# Replacements in an antibody Fv modelled against a UPF0033 domain

The binder covers a group of strands and a neighbouring helix on a UPF0033 domain-containing protein from Candidatus Lokiarchaeota archaeon. In the starting design, the heavy chain lies over the strands, while the light chain reaches the helix. All structures and binding effects come from computation, not measurement.

Target: MRLEEMNEIPNYVDLTCTNLMLKLKINLKKLGEGKVLEFYSNREQFDNIKKPFSKNGYQIEANQVDDNKYHIRIGKK

Starting Fv: VH: EVQLVESGGGLVQPGGSLRLSCAASGFTIYRSDMHWVRQAPGKGLEWVARIIPNLGVTRYADSVKGRFTISADTSKNTAYLQMNSLRAEDTAVYYCSRKGLSFSPGSYVWGQGTLVTVSS VL: DIQMTQSPSSLSASVGDRVTITCRASQDDNLPVAWYQQKPGKAPKLLIYSDDNLQSGVPSRFSGSRSGTDFTLTISSLQPEDFATYYCQQTFKVPLTFGQGTKVEIK

Predicted structure:
């Protein structure tokens, strides 16, 4: 196991929509069953990922944690 | 087995205090989105408070803000609701629940509820 | 705050009927909504999450849909065990408001 239990959730608020989508596609392919990918996004990013990933077998949950900052959780259905 | 068990409800006078507990088993509350939801007799559901322990996030409904405090003890895998300055309109069954991705065991699980009665 | 206006407040239907319950959010057209079933003396049980996703273990006769700020729970063929009160909830923005509930009675 090479990854330490990092407690810090990645902050993607400043990524472009294209770079976010690519990063999520890569990380979700690596994601084991029952596991969750977590990160912070802004509202526009959440709005852009909700529909495409929901239609492709993922479940998404979002919780506002600060002004224009959302805690996103994504897992495979 | 994933389970939430509330305790600490009872009869209390207006202005009194009570602490509710929500003991979790089958999952760890540290990364969980934990909530208290209440239901007054014959009424609908009302969201009360939220804690996400690993993020240090707490939020409250306006009706309880300043009077109720949600907290978590991750070593005991238990969430708490400290209720101060209780009023008659706080009379309800109090549920704890976990909000999360629903494909995982324990996501959106609810406890059985604990009754709080605020009466002279 | 986002208001969730649920209708009808109650309905009566026969076994086998198609039942539709609606919920309208006062604002925000991308608001995730959940649906719960609650039987007397019991905690709510999740049926549908994120508008239209069926919770594991929930019968396939339950479905959810969204059109803008309008959300619908459908029971395609009502069963005797579906006698309950149903609630919608927006699950995104604090306060996480519920609809006022719909009581479904079976004749």
């Amino acid at each position: 196991m090479r990854l330490e239990e990092m407690n810090e959730i990645p902050n993607y608020v400043d990524l472009t929509c294209t770079n976010l989508m690519l990063k999520l596609k890569i990380n979700l392919k690596k994601l084991g069953e029952g596991k969750v990918l977590e990160f912070y996004s802004n509202r526009e990013q959440f709005d852009n990922i909700k529909k495409p990933f929901s239609k492709n077998g993922y479940q998404i949950e979002a919780n506002q944690v600060d002004d224009n900052k959302y805690h996103i959780r994504i897992g495979k259905k | 087995e994933v389970q939430l068990v509330e305790s600490g409800g009872g009869l209390v006078q207006p202005g009194g205090s009570l602490r509710l507990s929500c003991a979790a088993s089958g999952f760890t509350i540290y990364r969980s989105d934990m909530h208290w939801v209440r239901q007054a007799p014959g009424k609908g559901l009302e969201w009360v408070a939220r804690i996400i322990p690993n993020l240090g996030v707490t939020r409250y409904a306006d009706s309880v803000k300043g009077r109720f405090t949600i907290s978590a003890d991750t070593s005991k895998n238990t969430a708490y609701l400290q209720m101060n300055s209780l009023r008659a309109e706080d009379t309800a069954v109090y549920y704890c629940s976990r909000k999360g991705l629903s494909f995982s065991p324990g996501s959106y699980v609810w406890g059985q509820g604990t009754l709080v009665t605020v009466s002279s | 705050d986002i208001q969730m206006t649920q209708s009808p407040s109650s309905l009566s239907a026969s076994v086998g009927d198609r039942v539709t319950i609606t919920c309208r959010a006062s604002q925000d057209d991308n608001l995730p909504v959940a649906w719960y079933q609650q039987k007397p003396g019991k905690a709510p049980k999740l049926l549908i999450y994120s508008d239209d996703n069926l919770q594991s273990g929930v019968p396939s006769r339950f479905s959810g849909s969204r059109s803008g700020t309008d959300f619908t729970l459908t029971i395609s063929s009502l069963q005797p065990e579906d006698f309950a009160t149903y609630y919608c909830q927006q699950t995104f923005k604090v306060p996480l408001t519920f609809g006022q509930g719909t009581k479904v009675e079976i004749k």

Binder residues carry H: (heavy) or L: (light), and target residues have no prefix. Numbering is sequential along each chain. Each mutant is built on and compared with the reference, the best design so far.

(1) H:F103S replaces a CDR-H3 ring that packs against V36, Q59, G75 and K76. Assuming the binder acquires it, the complex is predicted to be about as stable as before. The serine hydrogen-bonds to the K76 backbone and H:Y108 settles against E61, which may offset the lost packing. The starting design remains the reference.

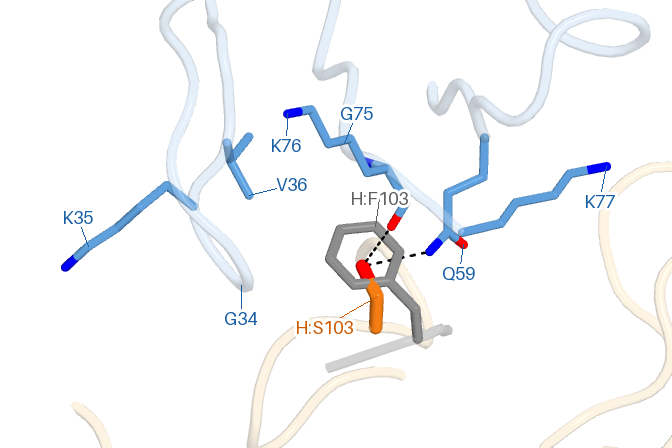
H:F103S near V36, Q59, G75 and K76, with the old side chain gray, the new one orange and target residues blue. Throughout, dashed lines are the polar contacts of just the one model drawn; the discussion ignores those that don't recur across predictions.

(2) H:Y30L/L:P32F replaces a CDR-H1 tyrosine without lasting target contact and a CDR-L1 proline resting on F46. Once both are made, the predicted interaction is greatly strengthened, and this mutant becomes the reference. H:L30 also stays clear of the target, whereas L:F32 spans F46, K50, I60, E61 and A62, bridging helix and strand. That broader packing is a plausible cause, although the pair does not separate the two contributions.

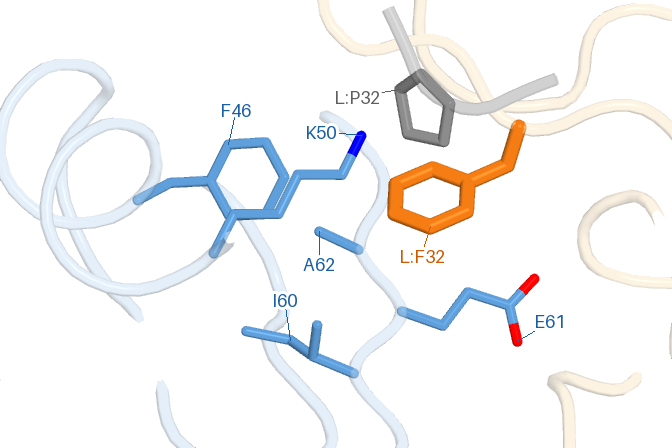
L:P32F with F46, K50, I60, E61 and A62.

(3) L:N30H replaces an asparagine that lies against F46 and K50 and hydrogen-bonds to D47 and K50. With it introduced, predicted affinity falls. The histidine only grazes the helix, and the L:D29 backbone loses its bond to R43. A compact amide, both donor and acceptor, probably fits this acid and base pair better than a ring does. L:N30 stays.

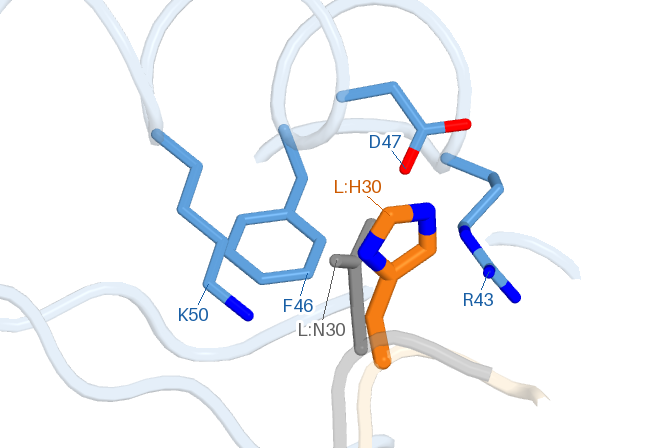
L:N30H beside R43, F46, D47 and K50.

(4) L:S50K replaces a CDR-L2 serine hydrogen-bonded to E61. According to the model, it decreases binding. The lysine bonds to the I60 backbone and forms no salt bridge with E61, while H:I52 and H:L55 lose their packing on V65. The longer side chain may disturb how the Fv sits, and the serine is kept.

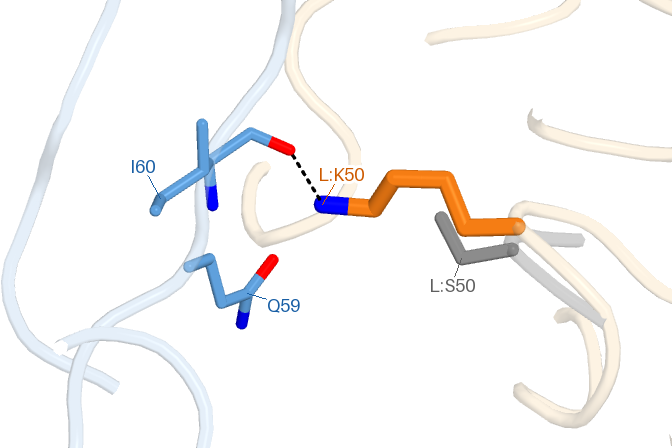
L:S50K near Q59 and I60, with the old binder superposed on the new pose.

(5) H:R31Q replaces a CDR-H1 arginine that only brushes N7 and E8. Under this replacement, predicted affinity goes down, and the reference stands. The glutamine gains a hydrogen bond to the M6 backbone, so direct contacts do not explain the result. Positive charge may be useful near the acidic E5 and E8.

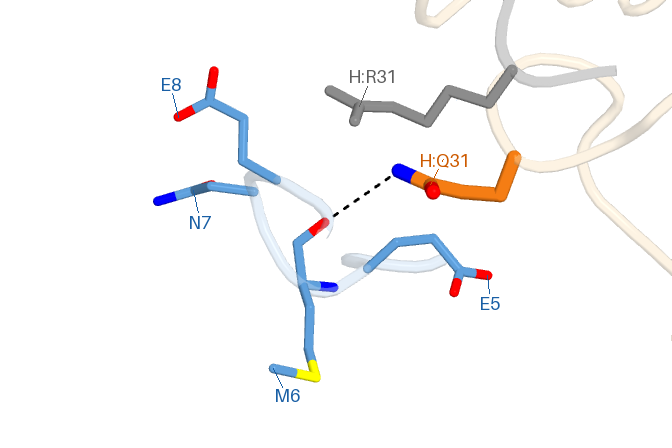
H:R31Q beside E5, M6, N7 and E8.

(6) L:F32Y adds a hydroxyl to the ring lying among F46, K50, I60, E61 and A62. If the binder acquires it, the complex is expected to be less stable. The tyrosine keeps those contacts and adds a hydrogen bond to the I60 backbone. That bond may not repay the cost of stripping water from the hydroxyl. Phenylalanine is retained.

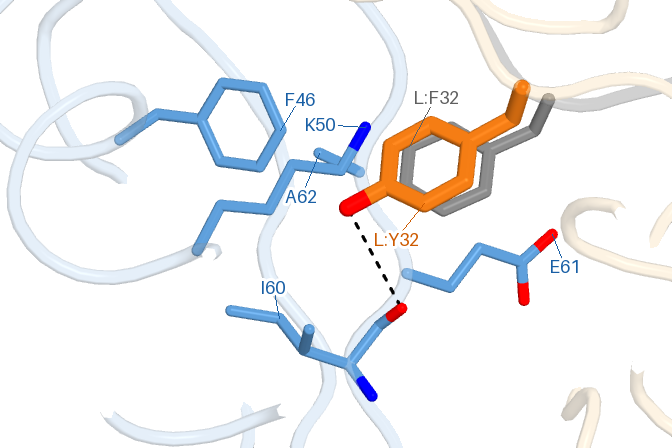
L:F32Y among F46, K50, I60, E61 and A62.

(7) H:S102Y replaces a CDR-H3 serine that touches and hydrogen-bonds to E61. Once it is made, the modelled interaction is undermined. The tyrosine lies against R73 instead, and neighbouring H:F103 loses contact with I60, R73 and I74. The added bulk appears to unseat the loop, and the serine stays.

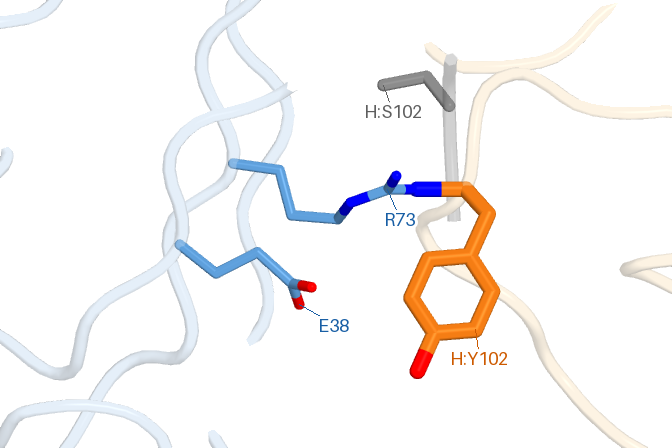
H:S102Y near E38 and R73, with the old binder superposed on the new pose.

(8) H:R50Y/L:N30Y replaces a CDR-H2 arginine bonded to the backbone of Q64 and V65, together with the asparagine bonded to D47 and K50. With both introduced, computed affinity falls, and neither is kept. H:Y50 retains only the Q64 bond, and L:Y30 rests on F46, D47 and K50 without hydrogen bonds. Either loss could be responsible, though the second echoes mutant 3.

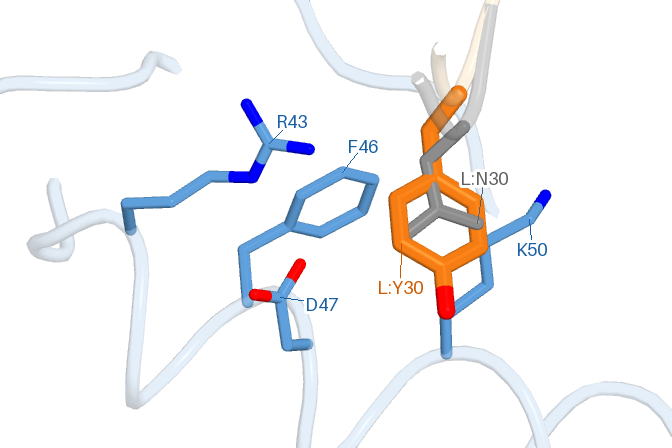
L:N30Y beside R43, F46, D47 and K50.

(9) H:L101F/L:F32Y replaces a CDR-H3 leucine touching R73 and the ring that bridges F46 and the I60–A62 strand. The model indicates a large decrease in binding, so the reference is unchanged. H:F101 reaches V36, E61 and R73, while L:Y32 bonds to the I60 backbone but leaves A62. Since L:F32Y alone costs less, the ring at H:101 probably adds to the penalty, perhaps by crowding H:F103, which loses E61.

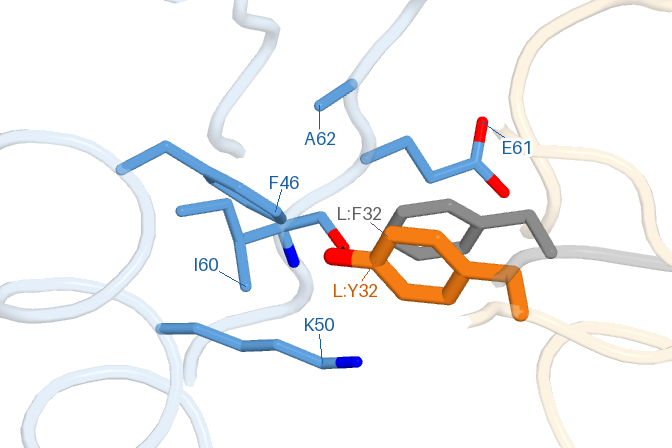
L:F32Y among F46, K50, I60, E61 and A62.

(10) H:D33H replaces a CDR-H1 aspartate that scarcely reaches N63. Under this replacement, predicted affinity goes up, and the mutant becomes the reference. The histidine hydrogen-bonds to N63 and H71 and packs against H71. A polar ring seems to suit these exposed strand residues, offering both reach and bonding groups.

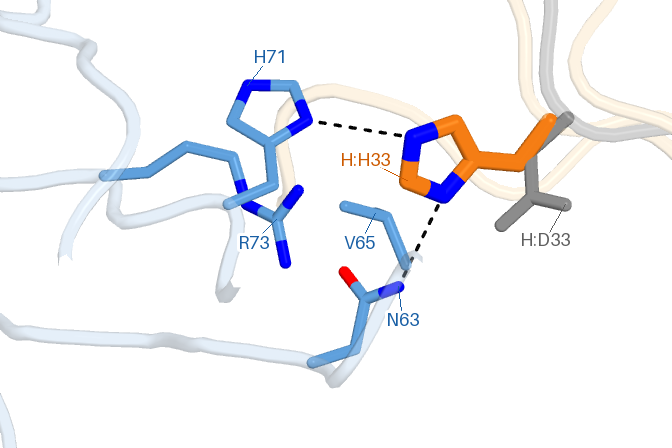
H:D33H with N63, V65, H71 and R73.

(11) H:L101S replaces the leucine, which now rests against E38. Assuming the binder acquires it, the complex is predicted to be more stable, and the serine is carried forward. It has only marginal contact with R73, while H:N54 gains a hydrogen bond to Y40. A small polar residue may be easier than leucine or phenylalanine to accommodate beside the charged E38, E61 and R73.

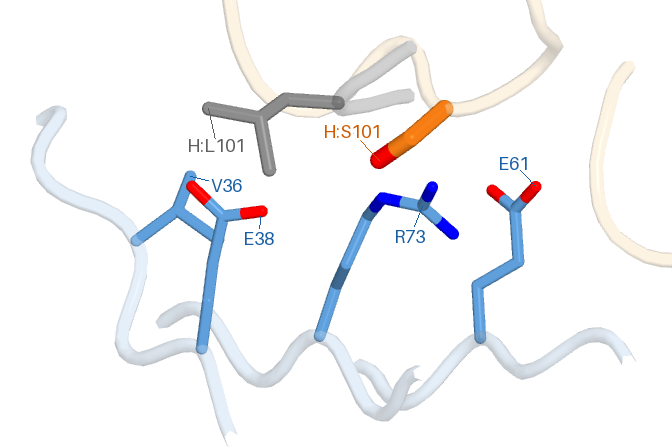
H:L101S near V36, E38, E61 and R73.

(12) L:F32P restores the original proline in place of the ring contacting F46, K50, I60, E61 and A62. Once it is made, the predicted interaction is weakened. Proline only skims A62 and N63, and H:H33 loses its bond to N63 and its packing on H71. Tested alone, the reversal supports a role for L:F32 in the gain of mutant 2, and the ring stays.

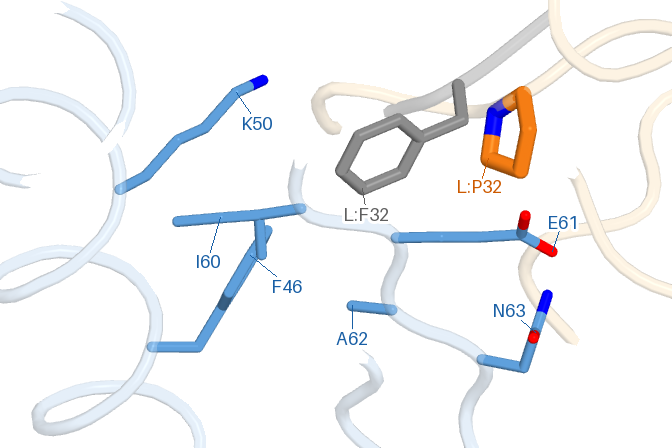
L:F32P with F46, K50, I60, E61, A62 and N63.

(13) L:F92L replaces a CDR-L3 ring that packs on R43, F46, A62, N63 and Y70, at a position whose backbone bonds to that of Q64. With it introduced, predicted affinity rises, giving a new reference. Leucine keeps F46, A62, Y70 and the backbone bond. The L:T91 backbone gains a bond to N63, while H:H33 trades its own bond to N63 for packing. The smaller side chain may let the loop settle better against the strand.

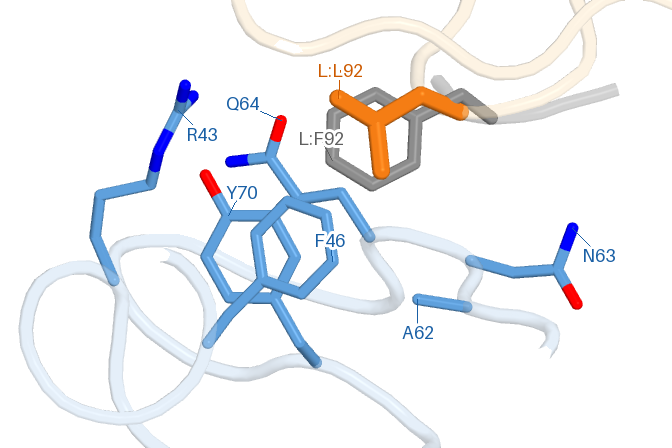
L:F92L among R43, F46, A62, N63, Q64 and Y70.

(14) H:L55Y/L:T91N replaces a CDR-H2 leucine lying on Y40 and V65 and a threonine whose backbone bonds to N63. According to the model, the pair decreases binding, and neither is adopted. H:Y55 keeps its packing and adds hydrogen bonds to D66 and K69, and L:N91 keeps the backbone bond. H:K99 loses its packing on E61 and R73, but the contacts do not clearly explain the result or single out either replacement.

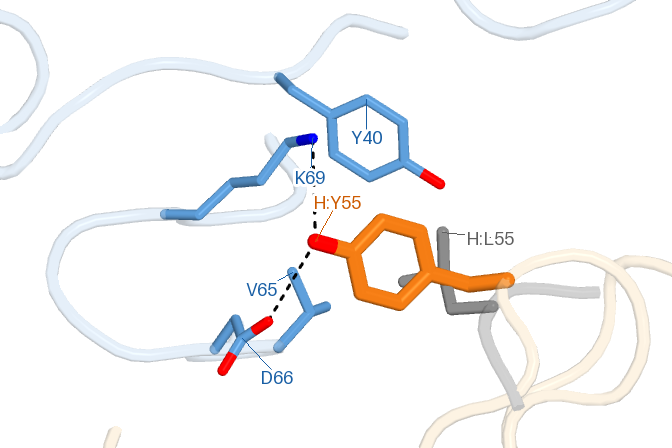
H:L55Y with Y40, V65, D66 and K69.

(15) H:F103M replaces the ring that now covers V36, Q59, I60, E61, R73 and I74. Under this replacement, predicted affinity goes down, and the reference is retained. Methionine touches the same residues, although H:K99 again loses its packing on E61 and R73. A rigid ring may fill this site better than a flexible chain. Serine was tolerated in mutant 1, but the ring then sat differently, so its value probably depends on its placement.

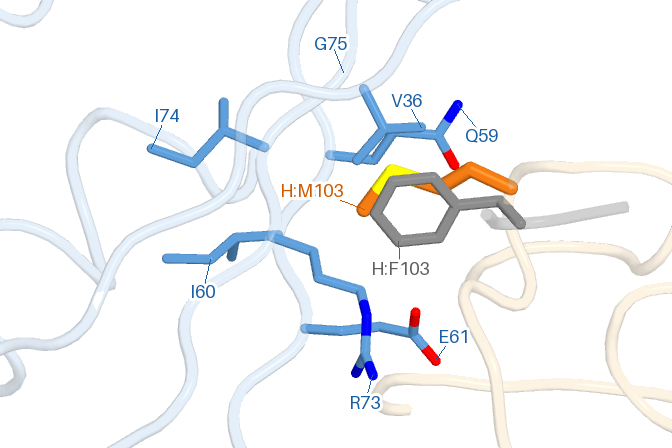
H:F103M among V36, Q59, I60, E61, R73, I74 and G75.

The best design is mutant 13, carrying H:Y30L/H:D33H/H:L101S/L:P32F/L:F92L. It is predicted to bind far better than the starting Fv, and its interface is modelled with confidence.

Final Fv: VH: EVQLVESGGGLVQPGGSLRLSCAASGFTILRSHMHWVRQAPGKGLEWVARIIPNLGVTRYADSVKGRFTISADTSKNTAYLQMNSLRAEDTAVYYCSRKGSSFSPGSYVWGQGTLVTVSS VL: DIQMTQSPSSLSASVGDRVTITCRASQDDNLFVAWYQQKPGKAPKLLIYSDDNLQSGVPSRFSGSRSGTDFTLTISSLQPEDFATYYCQQTLKVPLTFGQGTKVEIK

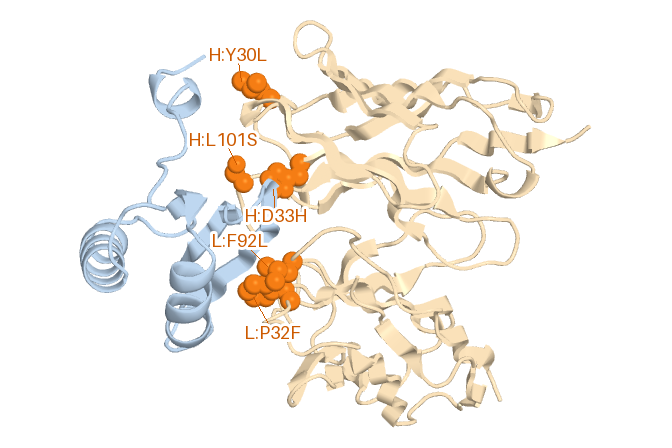
The final complex, with the target pale blue, the binder pale orange and side chains that differ from the start as orange spheres.

For this target, the predictions favor nonpolar packing where the helix meets the strands: phenylalanine at L:32 across F46, K50 and I60–A62, and leucine at L:92 against F46, A62 and Y70. On the strands, they favor phenylalanine at H:103 over V36, Q59–E61, R73 and I74, and histidine at H:33 against N63 and H71.

The charged surroundings appear to suit small polar side chains: asparagine at L:30 for D47 and K50, serine at H:101, which bonds to E38 in the final model, and serine at H:102 and L:50. Arginine is preferred to glutamine at H:31.

The predictions argue against rings at L:30, H:101 and H:102, lysine at L:50, methionine at H:103, and tyrosine or proline at L:32. An added hydrogen bond is not by itself a sign of improvement, since several mutants gain one and are still predicted to bind less well.